The target is the allergen Bos d 2-like protein from Talpa occidentalis, or possibly one domain of it.

Target sequence: MISGEWRTQYIVSTNASMTDEGGPLRVYVREFTCDSKCEAVTVSFYVKTPECQLLSVVGTLTSDDIYTTDFSGQNYFQFLHVSKDFMVIYIKNVNGDSVTEIMEAFARKQETLTDQQVDAYYRMSERRGISPQNAQYIPPNDICPQ

Starting binder sequence: NKKAEVLKAVDAGKPESSEGLEQLYDAVYEELKKNGASEKELKKYNYFFDKVEFAWWEEGEKPEKILKKMREFLLQ

Computed backbone of the complex, before any changes:
């Protein structure tokens, strides 16, 4: 169940400058909304530059369970795991010659992830060559409207 | 033959812990690379293995059923 309120818990990427605070890929997710077949998914999120600004993008499903959207370049993303209280997304961002691969973990609004869920996120990241040692825990930095 | 070596890696797997799952993943991944798997094929394997991991720890799937899923994926 992809639709509903979600909150970014962890971000790790192959290029920390893109996903660190102030970076062009640093976002604070608020909601995912599928259409009836989840062939289009709307993602609403805040960016902070320096004020919080609510944005939304539409991911369009292509073949092989990959969604595409434009945001700070071209993005290709996959829902690697979805349950009622835990979601992991892989994102590949292409901006000119720059390629950034990102793993994000989400919990529902006002929820946290269990240690087992976090460990699974770390293993999924490591399988993709994205070191979980660089993962950032986001909630303390998410000061935008809930 | 090339498929035989990949299937041997599966049969040697002991997916009874997170460490065992990691070792199974690595062994099969490396054999696929040796056998000329494309980048696209390796990405499909990664996506498939994510499902295996969640079957193991969220659903409590038994090791022999995990290995069966691995063999079926590789034989498709």
């Amino acid at each position: 169940m992809i639709s509903g309120e979600w909150r970014t818990q962890y971000i790790v990427s192959t290029n920390a400058s893109m996903t660190d605070e102030g970076g062009p890929l640093r976002v604070y997710v608020r909601e995912f909304t599928c259409d009836s077949k989840c062939e289009a998914v709307t993602v609403s999120f805040y960016v902070k530059t320096p004020e919080c600004q609510l944005l939304s993008v539409v991911g369009t499903l292509t073949s092989d369970d990959i969604y595409t959207t434009d945001f700070s370049g071209q993005n290709y993303f996959q829902f690697l795991h979805v349950s009622k209280d835990f979601m992991v997304i892989y994102i590949k961002n292409v901006n000119g010659d720059s390629v950034t691969e990102i793993m994000e973990a989400f919990a529902r609004k006002q929820e946290t992830l269990t240690d087992q869920q976090v460990d699974a996120y770390y293993r999924m990241s490591e399988r993709r060559g994205i070191s979980p040692q660089n993962a950032q825990y986001i909630p303390p930095n998410d000061i935008c409207p809930q | 033959n090339k498929k035989a070596e990949v299937l041997k890696a599966v049969d040697a797997g002991k997916p009874e812990s997170s460490e065992g799952l990691e070792q199974l993943y690595d062994a099969v991944y490396e054999e696929l690379k040796k056998n000329g798997a494309s980048e696209k094929e390796l990405k499909k394997y990664n996506y498939f293995f994510d499902k295996v991991e969640f079957a193991w720890w969220e659903e409590g799937e038994k090791p022999e059923k995990i290995l069966k899923k691995m063999r079926e994926f590789l034989l498709q």

Nothing here was measured at the bench; every structure and outcome is a computed prediction.

The first round paired Tyr25→Gln with Phe49→Tyr. These binder rings, on helices 2 and 3 respectively, both lay against the target's Arg127. As a variant of the starting design, the pair was predicted to be a weaker binder, and it had no reliable docked position. Aromatic rings suit arginine's flat, charged tip, so losing one may have hurt, but the added hydroxyl at 49 could also have been responsible.

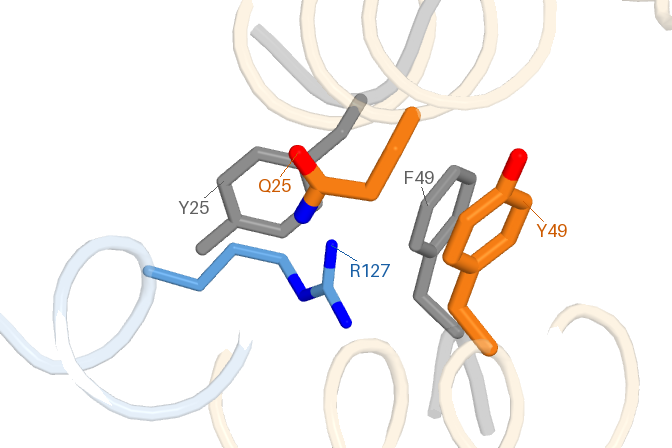
Tyr25→Gln and Phe49→Tyr beside the target's Arg127, with old side chains in gray, new ones in orange and target residues in blue. The close-ups each come from a single predicted structure, whose polar contacts are dashed; the description keeps to bonds found in a majority of the models.

Round two tried Glu59→Lys, at a helix 3 position with no consistent target contact. In this variant, predicted recognition of the target was better, and it became the parent sequence, the best design so far and the base for further edits. Lys59 made no lasting contact either, but the binder's Glu22 now leaned on the target's Arg123, and its Glu53 on Ala120. Any benefit of the charge reversal was probably indirect.

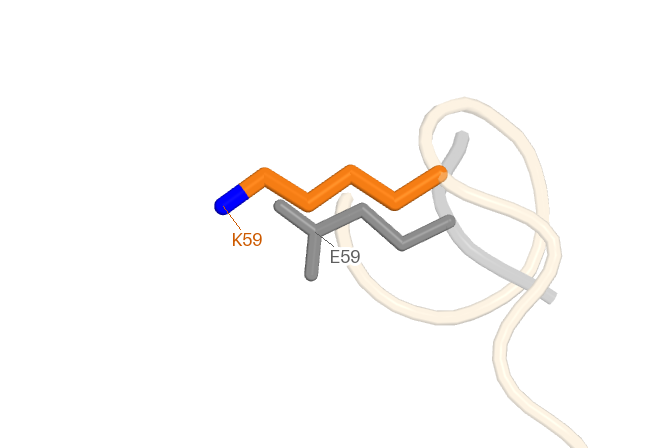
Glu59→Lys, with no target residue near enough to draw.

Next came Ser18→Thr on helix 2, where the serine only grazed the target's Arg123. Applied to the parent sequence, it yielded a tighter binder in the prediction and was kept. Thr18 rested against Arg123, while the binder's Glu53 lost its contact with Ala120. Threonine's extra methyl group probably gave the long arginine side chain more surface to lie on.

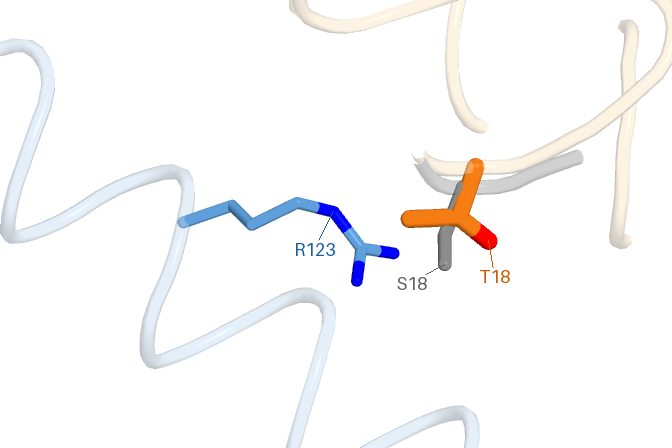
Ser18→Thr next to the target's Arg123.

Round four combined Phe49→Ala with Glu53→Arg. Phe49 lay against the target's Arg127, and Glu53 formed salt bridges with both Arg123 and Arg127. The computed call was that binding was sharply down. No dependable complex emerged. Removing a ring and putting a positive charge beside those arginines were both plausible causes, and this round could not separate them.

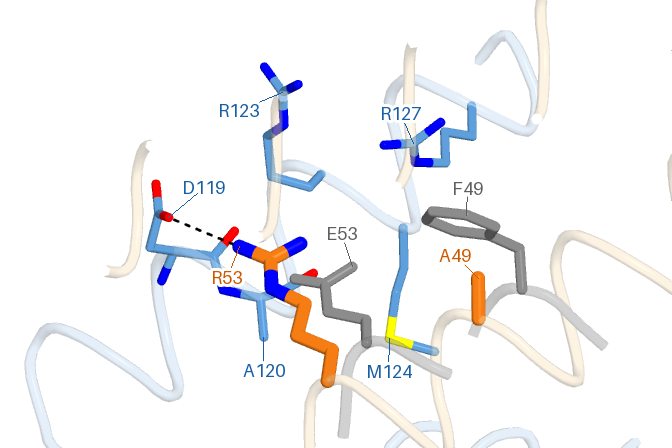
Phe49→Ala and Glu53→Arg near the target's Arg123, Met124 and Arg127.

Round five made Asp50→Leu and Glu53→Asp. Asp50, on helix 3, touched the target's Met124 and paired with Arg127 and Arg128, while Glu53 bridged Arg123 and Arg127. The variant was modelled as a much weaker binder, with no settled placement. Leucine erased a negative charge and aspartate only shortened the reach of one, so the edit at 50 seemed the likelier cause, though it was not isolated.

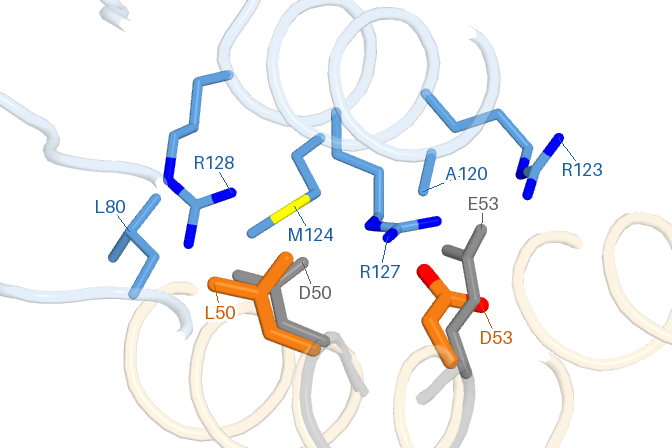
Asp50→Leu and Glu53→Asp laid onto the earlier design's pose, near the target's Arg123, Arg127 and Arg128.

Round six tested Phe54→Ser. This helix 3 ring sat among the target's His81, Phe86, Ala120 and Met124. Predicted recognition was poorer. Ser54 touched and hydrogen-bonded to His81, and hydrogen bonds appeared from the binder's Tyr47 to the target's Asp65 and from its Lys51 to the backbone of Phe79. Despite those gains, a polar hydroxyl may have been a poor match for this largely greasy patch.

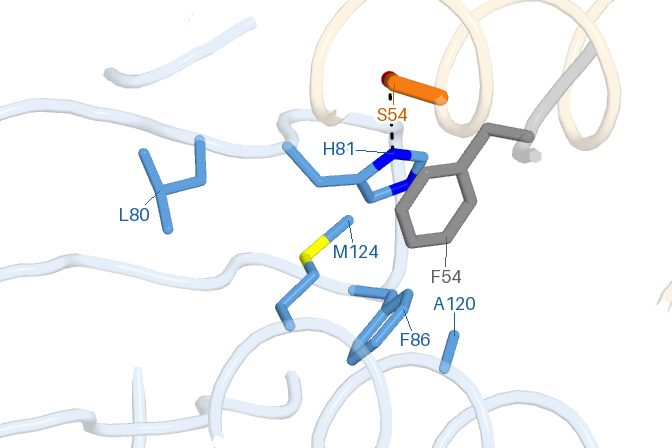
Phe54→Ser among the target's His81, Phe86, Ala120 and Met124.

Round seven replaced the same ring, still nestled in that patch, with Phe54→Ala. This yielded a far tighter predicted binder and the new parent sequence. Ala54 merely brushed His81, and the binder's Asp50 lost touch with Met124. However, its Tyr47 now lay against the target's Asp65, Lys51 hydrogen-bonded to the backbone of Phe79, and Glu58 to Ser83. A small side chain may have let the helix settle better. Serine was small too, and the contacts did not explain the gap between them; alanine's nonpolar character and stronger preference for helices might.

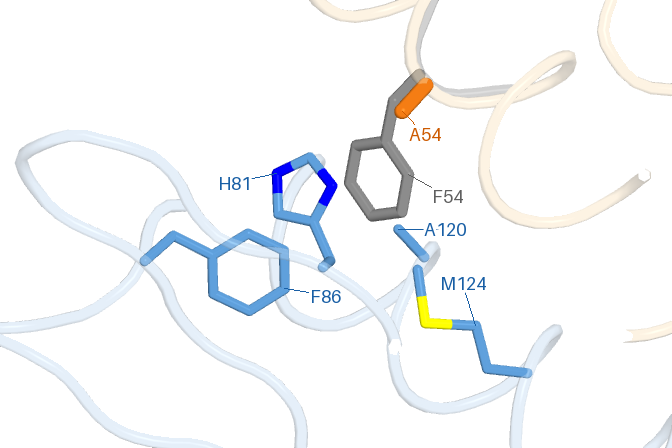
Phe54→Ala with the target's His81, Phe86, Ala120 and Met124.

In round eight, Phe49→Asp put an acid in place of a ring that rested on the target's Arg127. The prediction had binding steeply down, and the binder found no convincing position. An opposite charge might seem a natural partner for arginine, but this spot apparently needed the ring's broad, nonpolar face.

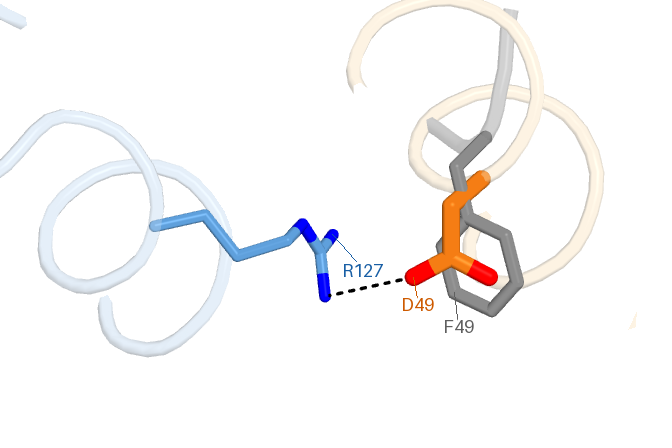
Phe49→Asp beside the target's Arg127.

Round nine joined Val6→Ala, on helix 1 and without regular target contact, to Tyr25→His, where the tyrosine lay on the target's Arg127. The variant was expected to be a stronger binder, and both edits were carried forward. His25 kept the contact with Arg127, and Ala6 still made none. The binder's Asn46 also came to rest on Arg127, and Trp57 gained a backbone hydrogen bond to the target's Gln116. Histidine plausibly preserved what a flat ring offered, but neither edit could be credited alone.

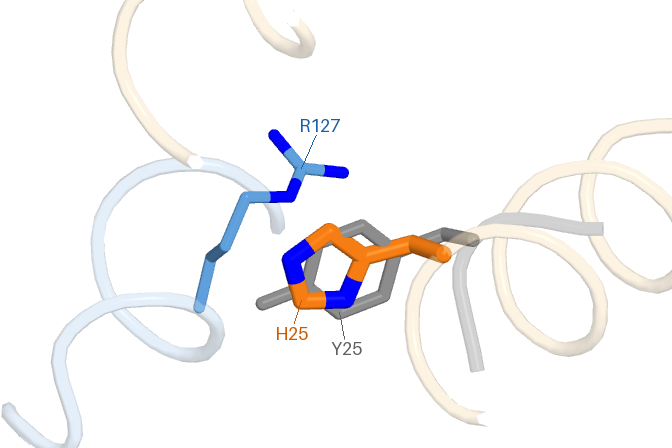
Tyr25→His against the target's Arg127.

Round ten tried Lys51→Arg, where the helix 3 lysine hydrogen-bonded to the target's backbone at Phe79 and Leu80. Predicted recognition was intact, essentially unchanged, and the parent sequence stayed. Arginine made the same bonds, although the backbone bond from the binder's Trp57 to Gln116 disappeared. Either long, positive donor seemed able to do this job.

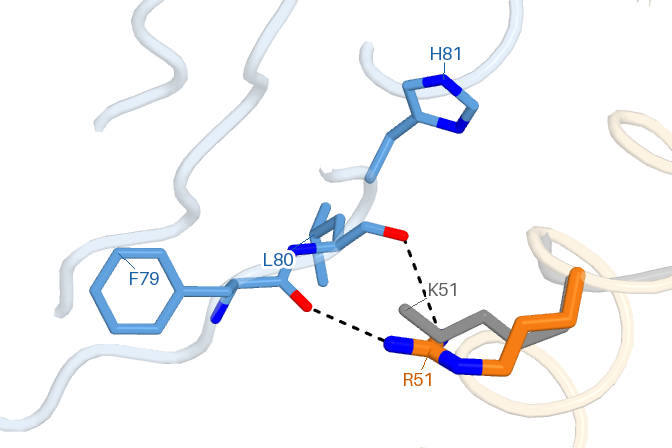
Lys51→Arg near the target's Phe79, Leu80 and His81.

Round eleven paired Glu22→Ile with Asp50→Gln. Glu22, on helix 2, formed salt bridges with the target's Arg123 and Arg127, and Asp50 with Arg127 and Arg128. Together the edits yielded a much looser binder in the model, with no trustworthy docking. Both removed negative charge from the arginine cluster, a likely cause, though the share of each was unknown.

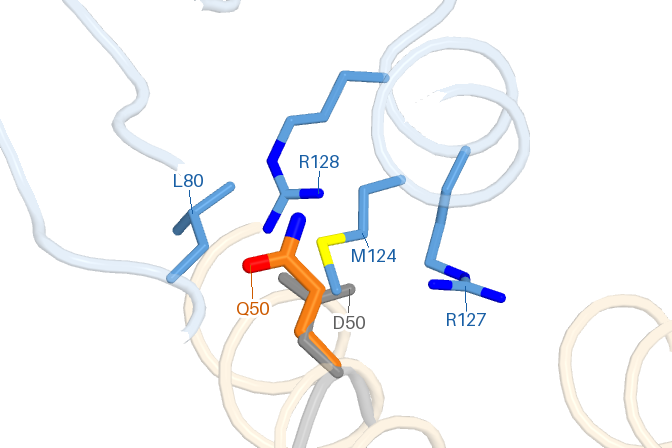
Asp50→Gln laid onto the earlier design's pose, near the target's Met124, Arg127 and Arg128.

Round twelve combined His25→Tyr with Glu53→Asp. His25 lay on the target's Arg127, and Glu53 paired with Arg123 and Arg127. Predicted binding was flat, so neither edit was adopted. Tyr25 still met Arg127, but the shorter Asp53 bridged only to Arg123. The binder also lost Glu22's salt bridge to Arg123, Asn46's contact with Arg127 and Tyr47's with Asp65. Keeping a ring and an acid was apparently enough, although the edits might have offset each other.

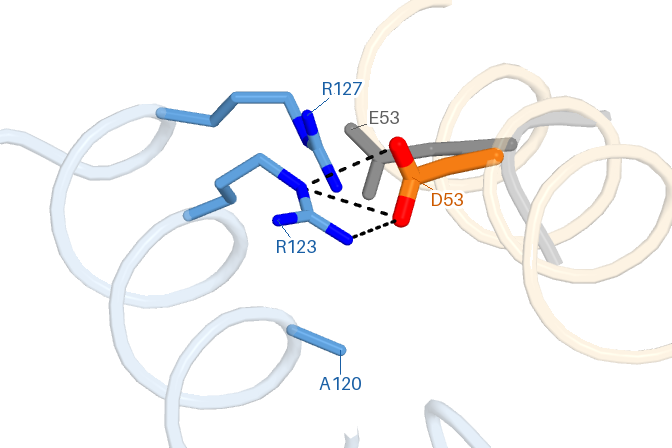
Glu53→Asp with the target's Ala120, Arg123 and Arg127.

Round thirteen made Asn46→Arg and Asp50→Asn. On helix 3, Asn46 touched the target's Arg127, and Asp50 paired with Arg127 and Arg128. This variant was predicted to be a far weaker binder and had no well-defined bound position. Adding a positive charge and removing a negative one probably both worked against it on such a basic surface, but their effects could not be told apart.

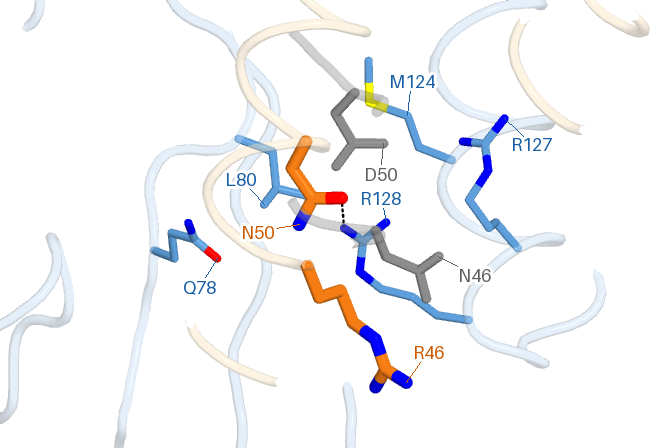
Asn46→Arg and Asp50→Asn near the target's Leu80, Arg127 and Arg128.

Round fourteen tested Glu53→Asn by itself, at the acid bridging the target's Arg123 and Arg127. Computed recognition was much poorer, with no credible complex. Asparagine is about the size of aspartate, which had been tolerated alongside His25→Tyr, so charge appeared to matter more here than length.

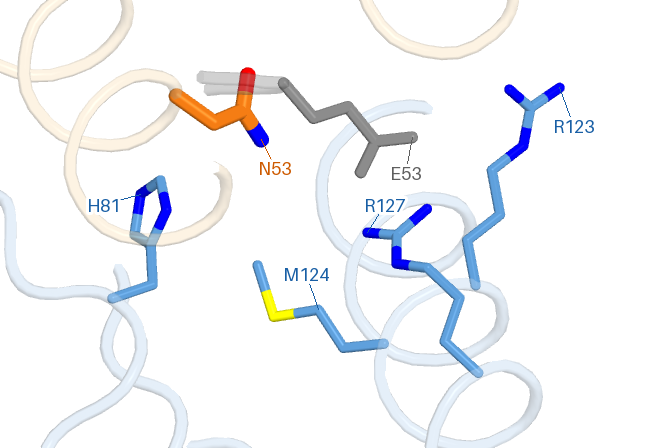
Glu53→Asn near the target's Arg123, Met124 and Arg127.

In round fifteen, Glu58→Gln altered a helix 3 residue that hydrogen-bonded to the target's His81. It yielded a far looser predicted binder. Gln58 only skimmed His81 and Ser83, and the binder's Glu22 lost its salt bridge to Arg123. The two side chains have nearly the same shape, which suggested that His81 needed the stronger hydrogen-bond acceptor, the charged carboxylate.

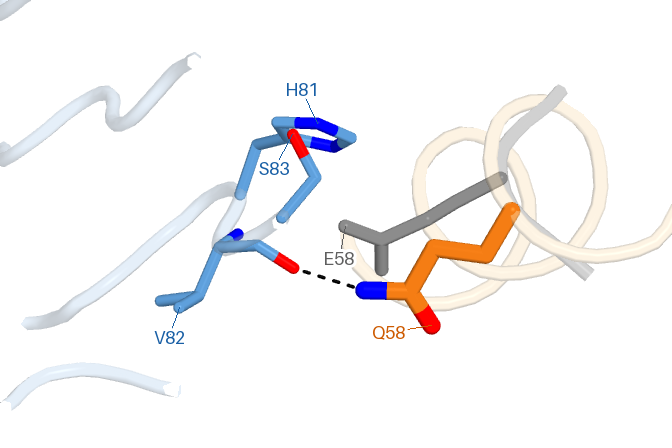
Glu58→Gln near the target's His81, Val82 and Ser83, with the old binder laid onto the new pose.

Round sixteen tried His25→Glu, replacing a ring that lay against the target's Arg127. The modelled call was that binding was far down, and the binder's placement became uncertain. As at position 49, an acid did not stand in for a ring. Tyrosine and histidine had both served here, while glutamate and the earlier glutamine variant fared worse, consistent with Arg127 favoring a flat aromatic partner.

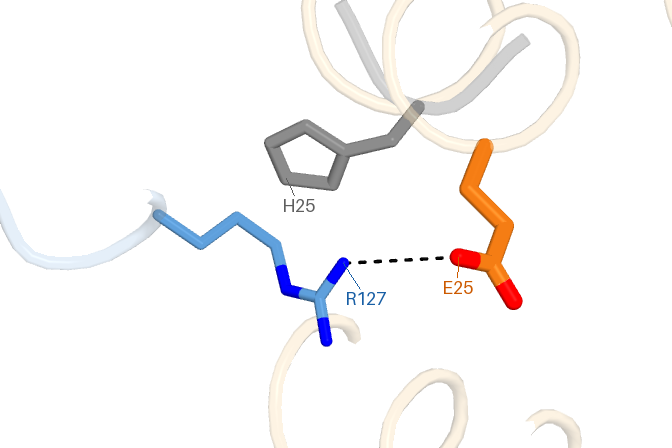
His25→Glu beside the target's Arg127.

Round seventeen made Trp57→Phe. The helix 3 tryptophan lay across the target's Phe86, Gln116, Gln117 and Ala120, with a backbone hydrogen bond to Gln116. The variant was predicted to be a much weaker binder, and no reliable arrangement was found. Phenylalanine's single ring was probably too small to cover the same surface.

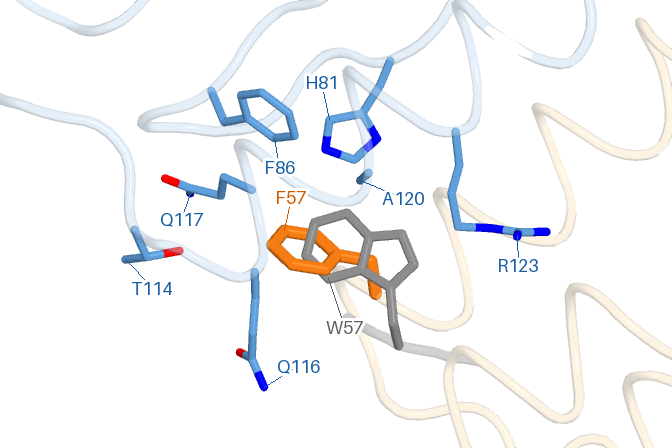
Trp57→Phe among the target's Phe86, Gln116, Gln117 and Ala120.

The best design overall was the one from round nine, carrying Val6→Ala, Ser18→Thr, Tyr25→His, Phe54→Ala and Glu59→Lys. It was predicted to bind far better than the starting design, with a confidently modelled interface.

Final binder sequence: NKKAEALKAVDAGKPESTEGLEQLHDAVYEELKKNGASEKELKKYNYFFDKVEAAWWEKGEKPEKILKKMREFLLQ

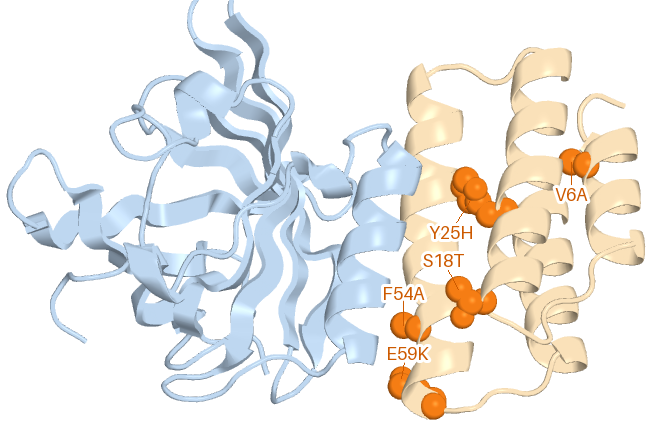
The whole final complex, with the target in pale blue, the binder in pale orange and the side chains that differ from the start as orange spheres.

The predictions favor a binder that meets the target's Arg123, Arg127 and Arg128 with both acids and rings. The binder's Glu22, Asp50 and Glu53 supply the negative charge, with the clearest evidence at 53, since 22 and 50 were changed only alongside other edits. Phenylalanine at 49 and histidine or tyrosine at 25 lie against Arg127, and threonine at 18 supports Arg123.

Further along helix 3, the predictions favor a small, nonpolar alanine at 54, a full-sized tryptophan at 57 over the target's Phe86 and Ala120, and glutamate at 58 for His81. Lysine or arginine at 51 reaches the backbone of Phe79 and Leu80. The binder's Tyr47, against Asp65, Gln78 and Leu80, and its Lys40 and Lys44, paired with Asp64, extend the modelled interface but were never varied. The predictions argue against neutralizing the interface acids, adding positive charge beside the arginines, trading the rings for acids, shrinking Trp57, or placing a bulky ring or a serine at 54.